# Designing a minibinder against DinB

The target is damage-inducible protein DinB from a Pseudomonadales bacterium, and the sequence used may be just one domain of it. The site of interest lies on its helices and mixes nonpolar, polar and positively charged side chains.

Target sequence: MMRTALSNALDQLQLILTELNRLPTQLGNEVYLDANVGRHLRHVLDHAEALKQALDTGLVDYDQRDRGNAVETDRLMAMQQLSLLRLWVQTEDLDNRRIAVASEIDCDNTQRMQFDSNLHREILYVINHTIHHAAHIKLALKQFGIALPDAIGIAPGTATHLRRSGADAASPCAH

Starting binder, 64 residues: MLDLKGLSEEEKKTVLKFYEKFLKKKGLSEEIDVKIVDFNNMFIVIKIDDGYYFITLDSIFRLN

Computed backbone of the complex, before any changes:
């Protein structure tokens, strides 16, 4: 069920923030900046916000940047926006529907395209994008002596493979 | 009423710190039905009727 899967992805971000909140507040804020946790969270929360707005507009633009977003530097702002998005996931009608996606397509040239898509396909993209950034945060926090649970940052397909093989979840997110 | 069941003494202290600020600022009595949705040492989230509130020591923000 897409609601549960999206909620589970956002819960990984909550677990990351919960671990930082165990630190003294000043140290937690320093790690948030120095490990780029805020930068990764801004990217993820901007994508989830673009998805939320697409339910009203019929278009998701993942390249649109949030104006004046304090998430990158202010951990409380990240927690507030995450709380808003987690509430939205629990309360919104997420039945599948057509939506369009606008995106830059070329790293070497400015080139925008619009694609026909649907809500469930874009929820899946946001899920995987969220897990990808959670994997980066996990690696960064390890350099600061902060260990996150092994399941954090592992893509759904990789997690299924590891369960079937009985292998350790030693591999980080496969992106 | 705020339900503190299952919270440790430290958790109760944290939740009450933010909740008492909320009651004072909103001018509400303790008799209203309030559910704790989330909390930590920096904020709480509570539900009153259909409203969800993100509460810090400095601010109150309605999530919906």
């Amino acid at each position: 069920m897409m609601r549960t899967a999206l909620s589970n992805a956002l819960d990984q971000l909550q677990l990351i923030l919960t671990e930082l909140n165990r630190l003294p507040t000043q140290l937690g804020n320093e790690v948030y900046l120095d490990a780029n946790v805020g930068r990764h969270l801004r990217h993820v929360l901007d994508h989830a916000e673009a998805l939320k707005q697409a339910l009203d507009t019929g278009l998701v633009d993942y390249d649109q940047r949030d104006r004046g977003n304090a998430v990158e530097t202010d951990r409380l702002m990240a927690m507030q926006q995450l709380s808003l998005l987690r509430l939205w996931v629990q309360t919104e009608d997420l039945d599948n529907r057509r939506i369009a996606v606008a995106s830059e397509i070329d790293c070497d040239n400015t080139q925008r395209m619009q694609f026909d898509s649907n809500l469930h396909r874009e929820i899946l993209y946001v899920i995987n994008h969220t897990i990808h950034h959670a994997a980066h945060i996990k690696l960064a926090l390890k350099q600061f002596g902060i260990a996150l649970p092994d399941a954090i940052g592992i893509a759904p397909g990789t997690a299924t493979h590891l369960r079937r093989s009985g292998a350790d979840a030693a591999s980080p997110c496969a992106h | 009423m705020l339900d503190l069941k299952g919270l440790s003494e430290e958790e109760k202290k944290t939740v009450l710190k933010f909740y008492e600020k909320f009651l004072k600022k909103k001018g509400l009595s303790e008799e209203i039905d309030v559910k704790i949705v989330d909390f930590n040492n920096m904020f709480i989230v509570i539900k009153i009727d259909d409203g969800y509130y993100f509460i810090t020591l400095d601010s109150i923000f309605r999530l919906n």

Every structure here is a computed model, and every outcome is a prediction rather than a measurement. Each variant is built on the baseline, the best design so far, and compared with it. Mutations always refer to the binder. The first baseline is the starting design, which cannot be placed reliably on the target.

## The central strands

What happens when strand 3 receives both F54W and T56A?

Result: The variant is predicted to bind more weakly, and it is set aside. One aromatic ring grows while a nearby threonine loses its hydroxyl and methyl groups. Neither design has a dependable pose, so contacts cannot explain the difference.

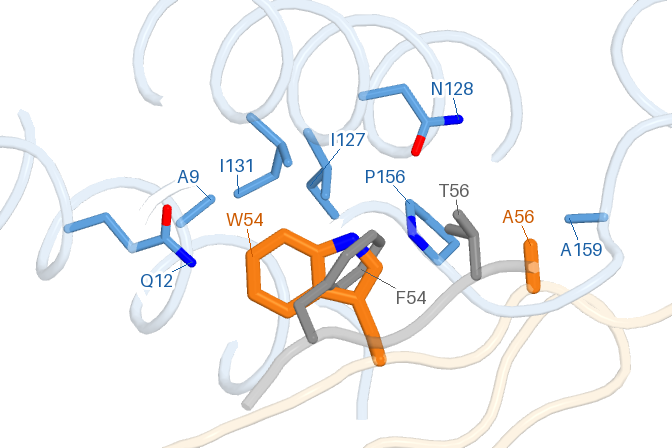
F54W and T56A near target Q12, I127 and I131, with old side chains gray, new ones orange and target residues blue. In every panel, a dashed line is a polar contact in that particular model; the text follows the consensus of the predictions, so the two can differ.

How does V45A in strand 2 fare together with F54Y in strand 3?

Result: The predicted effect is negative. Alanine removes nonpolar bulk, and tyrosine adds a hydroxyl to the ring. The binder's placement remains uncertain, and neither mutation can be singled out. The baseline stays.

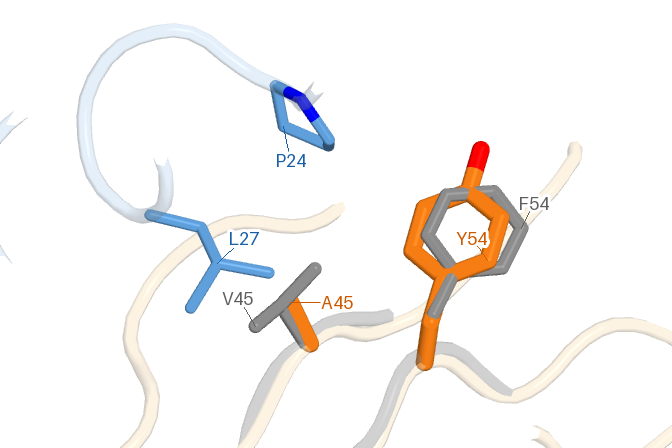
V45A and F54Y with target P24 and L27.

What follows from F54L combined with L63W in the C-terminal loop?

Result: This variant is expected to be a weaker binder and is dropped. Position 54 gives up its ring while position 63 gains a large one, but no trustworthy interface emerges to explain the outcome.

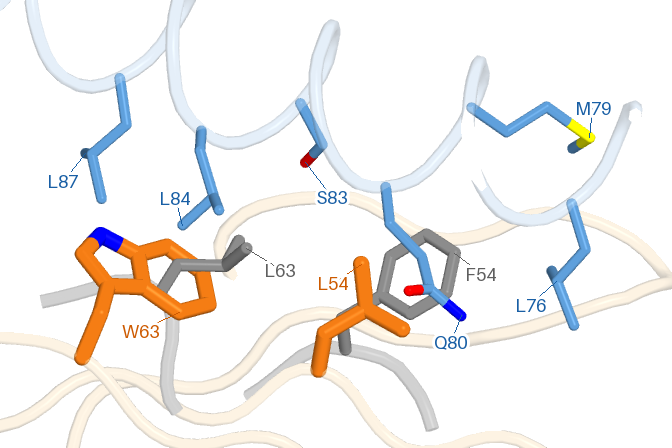
F54L and L63W with target L76, M79, Q80, S83, L84 and L87.

What does F54W do by itself?

Result: The mutation is predicted to be neutral, so the baseline is unchanged. The binder does, however, now take a definite pose. W54 lies against target L76, M79 and Q80 and forms a hydrogen bond with S83. Tryptophan offers a broad nonpolar face plus a ring NH, a donor that phenylalanine lacks. Comparison with the first variant suggests that T56A was the liability there.

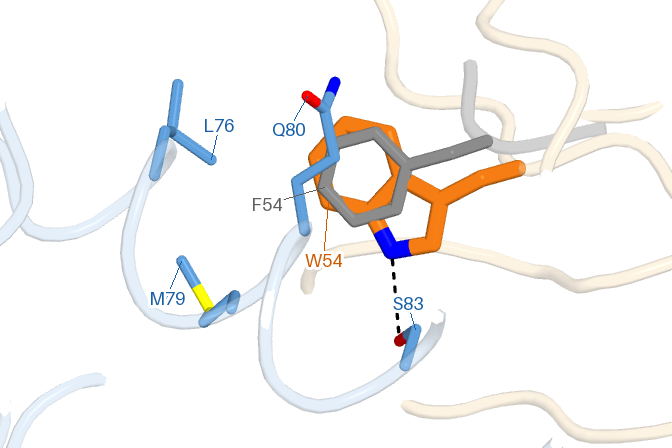
F54W beside target L76, M79, Q80 and S83.

What is the effect of F43E in strand 2 together with F54P?

Result: The pair is predicted to be deleterious and is discarded. Two aromatic rings disappear, and proline lacks the backbone NH used in strand pairing. Either change could matter, but the pose is too uncertain to tell.

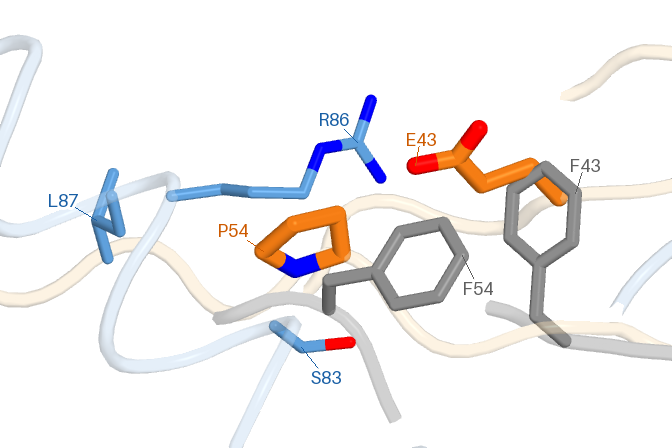
F43E and F54P with target S83, R86 and L87.

## Strand 1 and the rest of the sheet

How does the binder respond to N40D in strand 1, F54W, and F61S in strand 4?

Result: It is predicted to bind more tightly, and all three mutations enter the baseline. A defined interface replaces the uncertain one. D40 rests against target T18 and hydrogen-bonds to both T18 and N21. W54 covers M79 and Q80 and bonds to S83, while S61 forms a hydrogen bond with Q80.

Aspartate is a strong hydrogen-bond acceptor, and serine is a small polar partner for glutamine. Since F54W alone is predicted to be neutral, the gain probably needs N40D, F61S or both, though their shares are unknown.

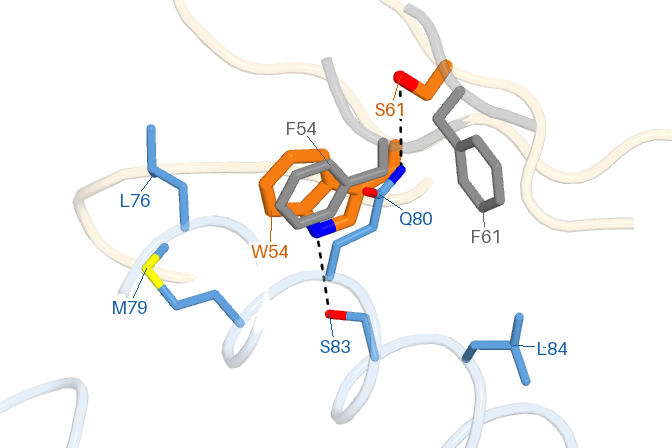
F54W and F61S with target L76, M79, Q80, S83 and L84.

What comes of D38Y in strand 1, M42F in the following loop and Y52I in strand 3?

Result: The variant is expected to be a much weaker binder and is not kept. In the baseline, D38 forms a salt bridge with target R86, M42 leans on N21 and M79, and Y52 sits against L87. The mutations remove the charge, stiffen a flexible side chain and shrink a ring to a branched group. The pose becomes unreliable, with no way to apportion the blame.

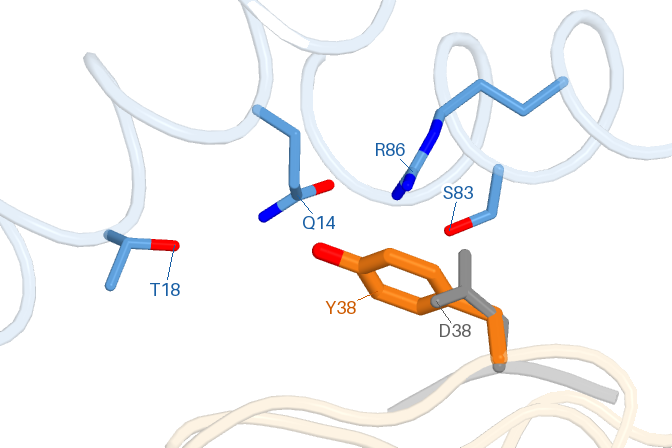
D38Y with target Q14, T18, S83 and R86.

What about F43G paired with S61V?

Result: The predicted effect is strongly negative, and the baseline stands. F43 had fitted against target Q14 and M79, and S61 had bonded to Q80. Glycine has no side chain to fill that space, and valine has no hydroxyl. Either loss might explain why the binder no longer settles in place.

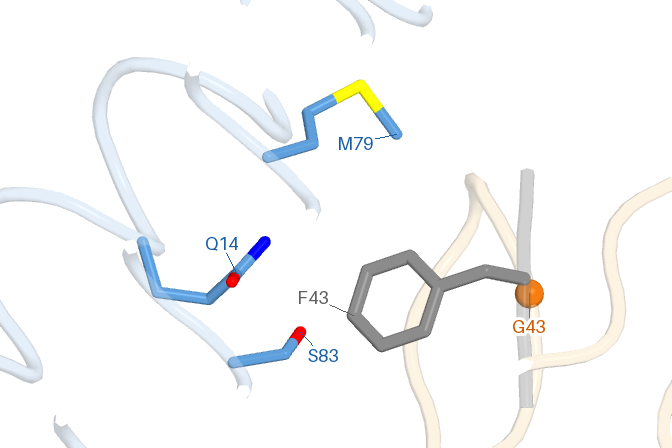
F43G with target Q14, M79 and S83.

What changes when D38E lengthens a side chain by one carbon?

Result: The mutation is predicted to be highly beneficial, and it joins the baseline. Both aspartate and glutamate form the salt bridge with target R86. The new contacts appear elsewhere: binder D40 now nestles against N21, and M42 reaches R75. A plausible reading is that the longer side chain holds the arginine while letting nearby binder residues sit more snugly.

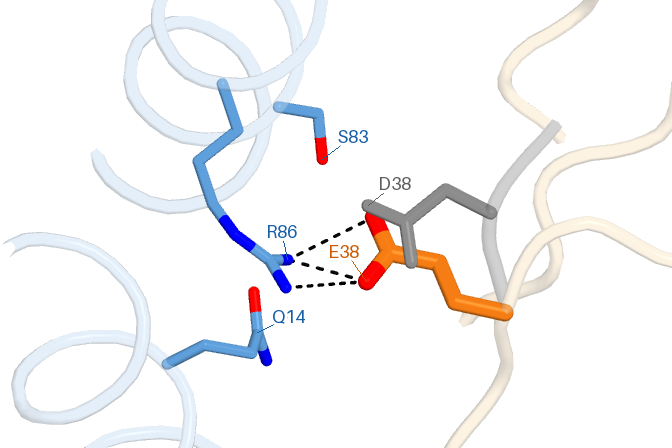
D38E with target Q14, S83 and R86.

How do D40N, W54S and S61Y perform together?

Result: Binding is predicted to be far weaker, so none is retained. The mutations alter the partner of target T18 and N21, remove the ring over M79 and Q80, and replace the small serine at Q80 with a bulky tyrosine. No convincing pose survives. Asparagine at 40 was compatible with a pose in the F54W variant, which casts some suspicion on the other two mutations.

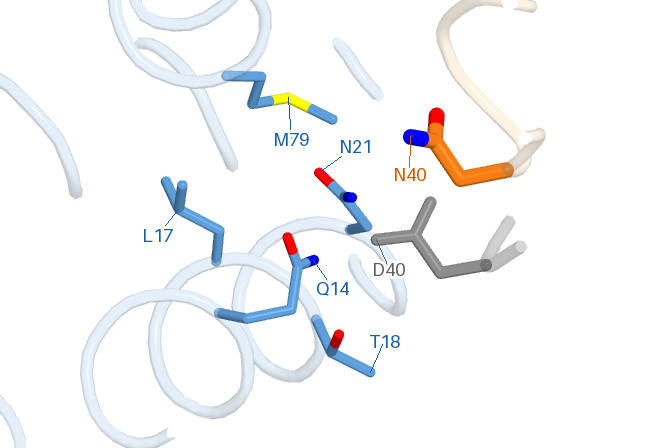
D40N with target Q14, L17, T18, N21 and M79.

## The sheet and the C-terminal loop

What do V45E and L63I do to the complex?

Result: This variant is expected to be a weaker binder and is left behind. V45 only grazed target S83, and E45 makes no lasting contact. L63 had lain across S83, L84 and L87, whereas I63 meets Q80 and L84 in a different binder pose. Isoleucine branches closer to the backbone and may fit this patch less well, but the new charge at 45 could also drive the shift.

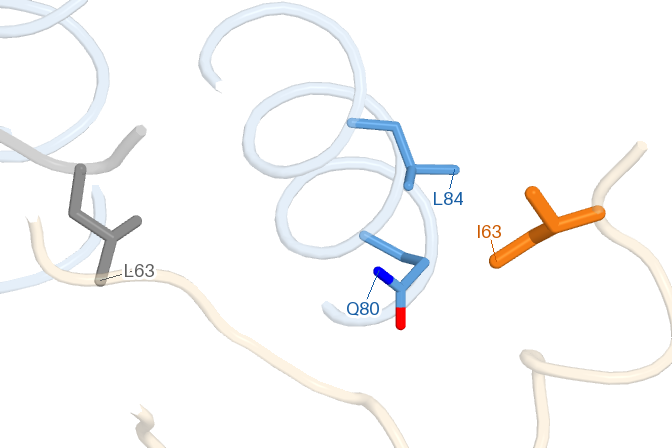
L63I with target Q80 and L84.

What is the outcome of T56A on its own?

Result: It is predicted to be strongly deleterious, and T56 stays. The threonine merely brushes target L76, yet with alanine the binder loses its dependable placement. So light a contact hardly explains so large an effect. Threonine favors strands and may support the sheet near W54, an interpretation consistent with the earlier variant carrying T56A.

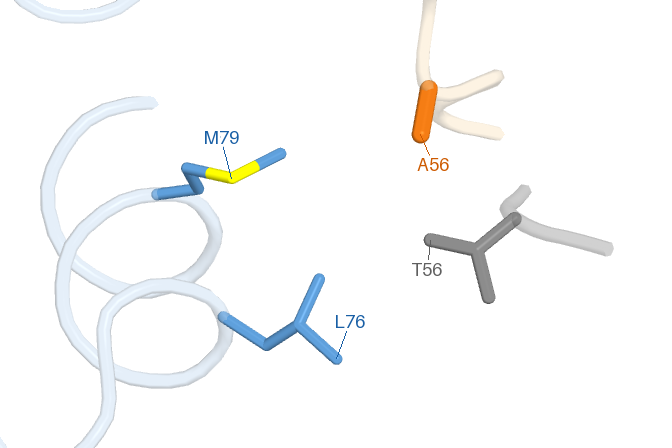
T56A with target L76 and M79.

How does W54T fare alongside L63E?

Result: The variant is predicted to bind much more weakly and is rejected. Threonine is unlikely to cover target M79 and Q80 or reach S83 as tryptophan does. Glutamate puts a charge where leucine met the nonpolar L84 and L87. Both are plausible reasons for the loss of a clear pose.

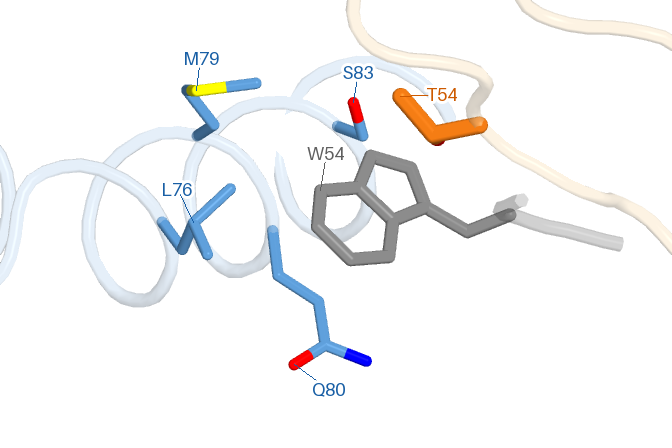
W54T with target L76, M79, Q80 and S83.

## The binder's helix, loops and aromatic positions

What follows from K25E in helix 1 and E30D in a nearby loop?

Result: The predicted effect is positive, and both mutations pass into the baseline. Neither position touches the target consistently, before or after, so contacts do not explain the gain. K25E makes the binder more negative, which might suit a site bearing arginines, or the pair might steady the fold. Neither idea is tested separately.

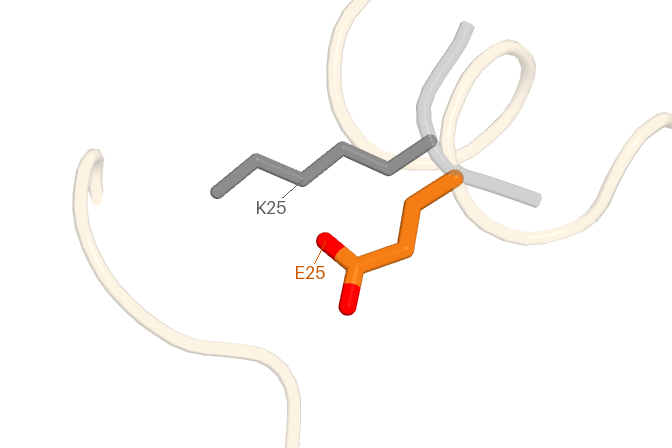
K25E, with no target residue close enough to be drawn.

What is the effect of E38D, the loop mutation N41V, and Y52K?

Result: The combination is expected to be a far weaker binder, and the baseline holds. E38 had paired with target R86, N41 had skimmed N21 and R22, and Y52 had covered L87. Now the pose is in doubt. E38D undoes a predicted gain, but aspartate supported a pose earlier. Valine beside polar residues, or lysine beside a leucine, therefore probably adds to the damage.

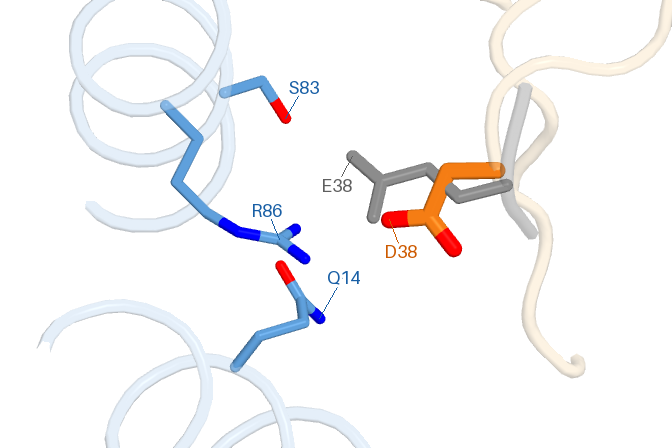
E38D with target Q14, S83 and R86.

What happens with W54Y and L63W?

Result: The pair is predicted to be severely deleterious and is not adopted. Tyrosine keeps a ring and a hydrogen-bond donor but changes their geometry, possibly spoiling the fit to target M79, Q80 and S83. Tryptophan at 63 may be too bulky for leucine's place against S83, L84 and L87. The binder cannot be placed with confidence, and the two effects remain entangled.

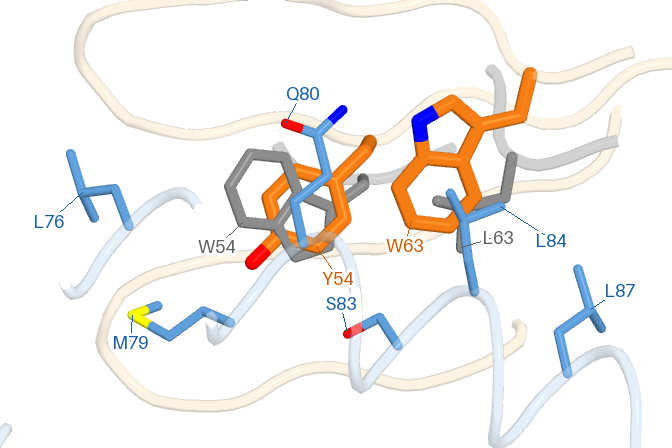
W54Y and L63W with target L76, M79, Q80, S83, L84 and L87.

How do M42N, F43Y and Y52I work in combination?

Result: The predicted effect is large and negative, so the baseline is retained. M42 had spanned target N21, R75 and M79, F43 had met Q14 and M79, and Y52 had rested on L87. The variant shortens the first side chain, adds a hydroxyl to the second and removes the ring of the third. Poorer nonpolar packing may be why it has no reliable pose.

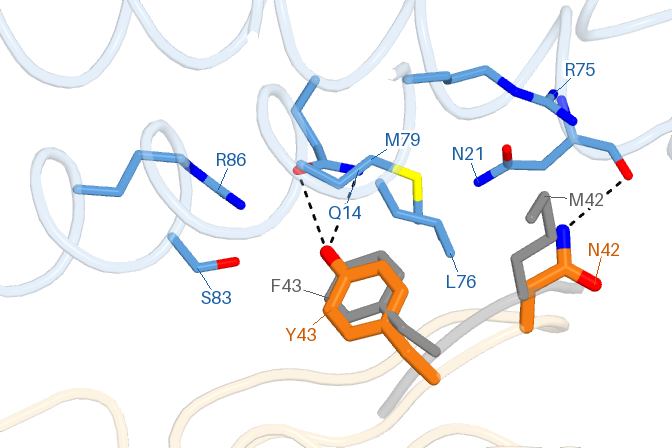
M42N and F43Y with target Q14, N21, R75, M79 and S83.

## What the target asks of a binder

The best design carries K25E, E30D, D38E, N40D, F54W and F61S. It is predicted to bind far more tightly than the start, with a confidently modeled interface.

Final binder: MLDLKGLSEEEKKTVLKFYEKFLKEKGLSDEIDVKIVEFDNMFIVIKIDDGYYWITLDSISRLN

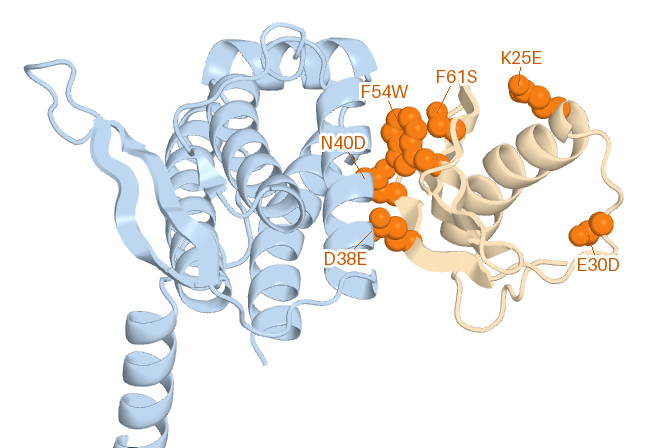
The final complex, with the target pale blue, the binder pale orange and side chains that differ from the start as orange spheres.

The predictions favor a nonpolar cluster around target M79, made of a flexible methionine at binder position 42, phenylalanine at 43 and tryptophan at 54, which also bonds to S83. Beside it, binder Y52 and L63 cover target L87, with L63 extending to S83 and L84.

Around that packing, the favored design places polar partners: an acidic residue at 38 for target R86, aspartate at 40 for T18 and N21, and a small hydroxyl at 61 for Q80. The single mutations give the firmest preferences, glutamate over aspartate at 38 and threonine over alanine at 56. The rest, including E25 and D30 away from the interface, depend on combined changes.

With that caveat, the predictions argue against stripping the rings from 43, 52 and 54, removing the charge at 38, putting larger side chains at 61, or placing charge or extra bulk at 63.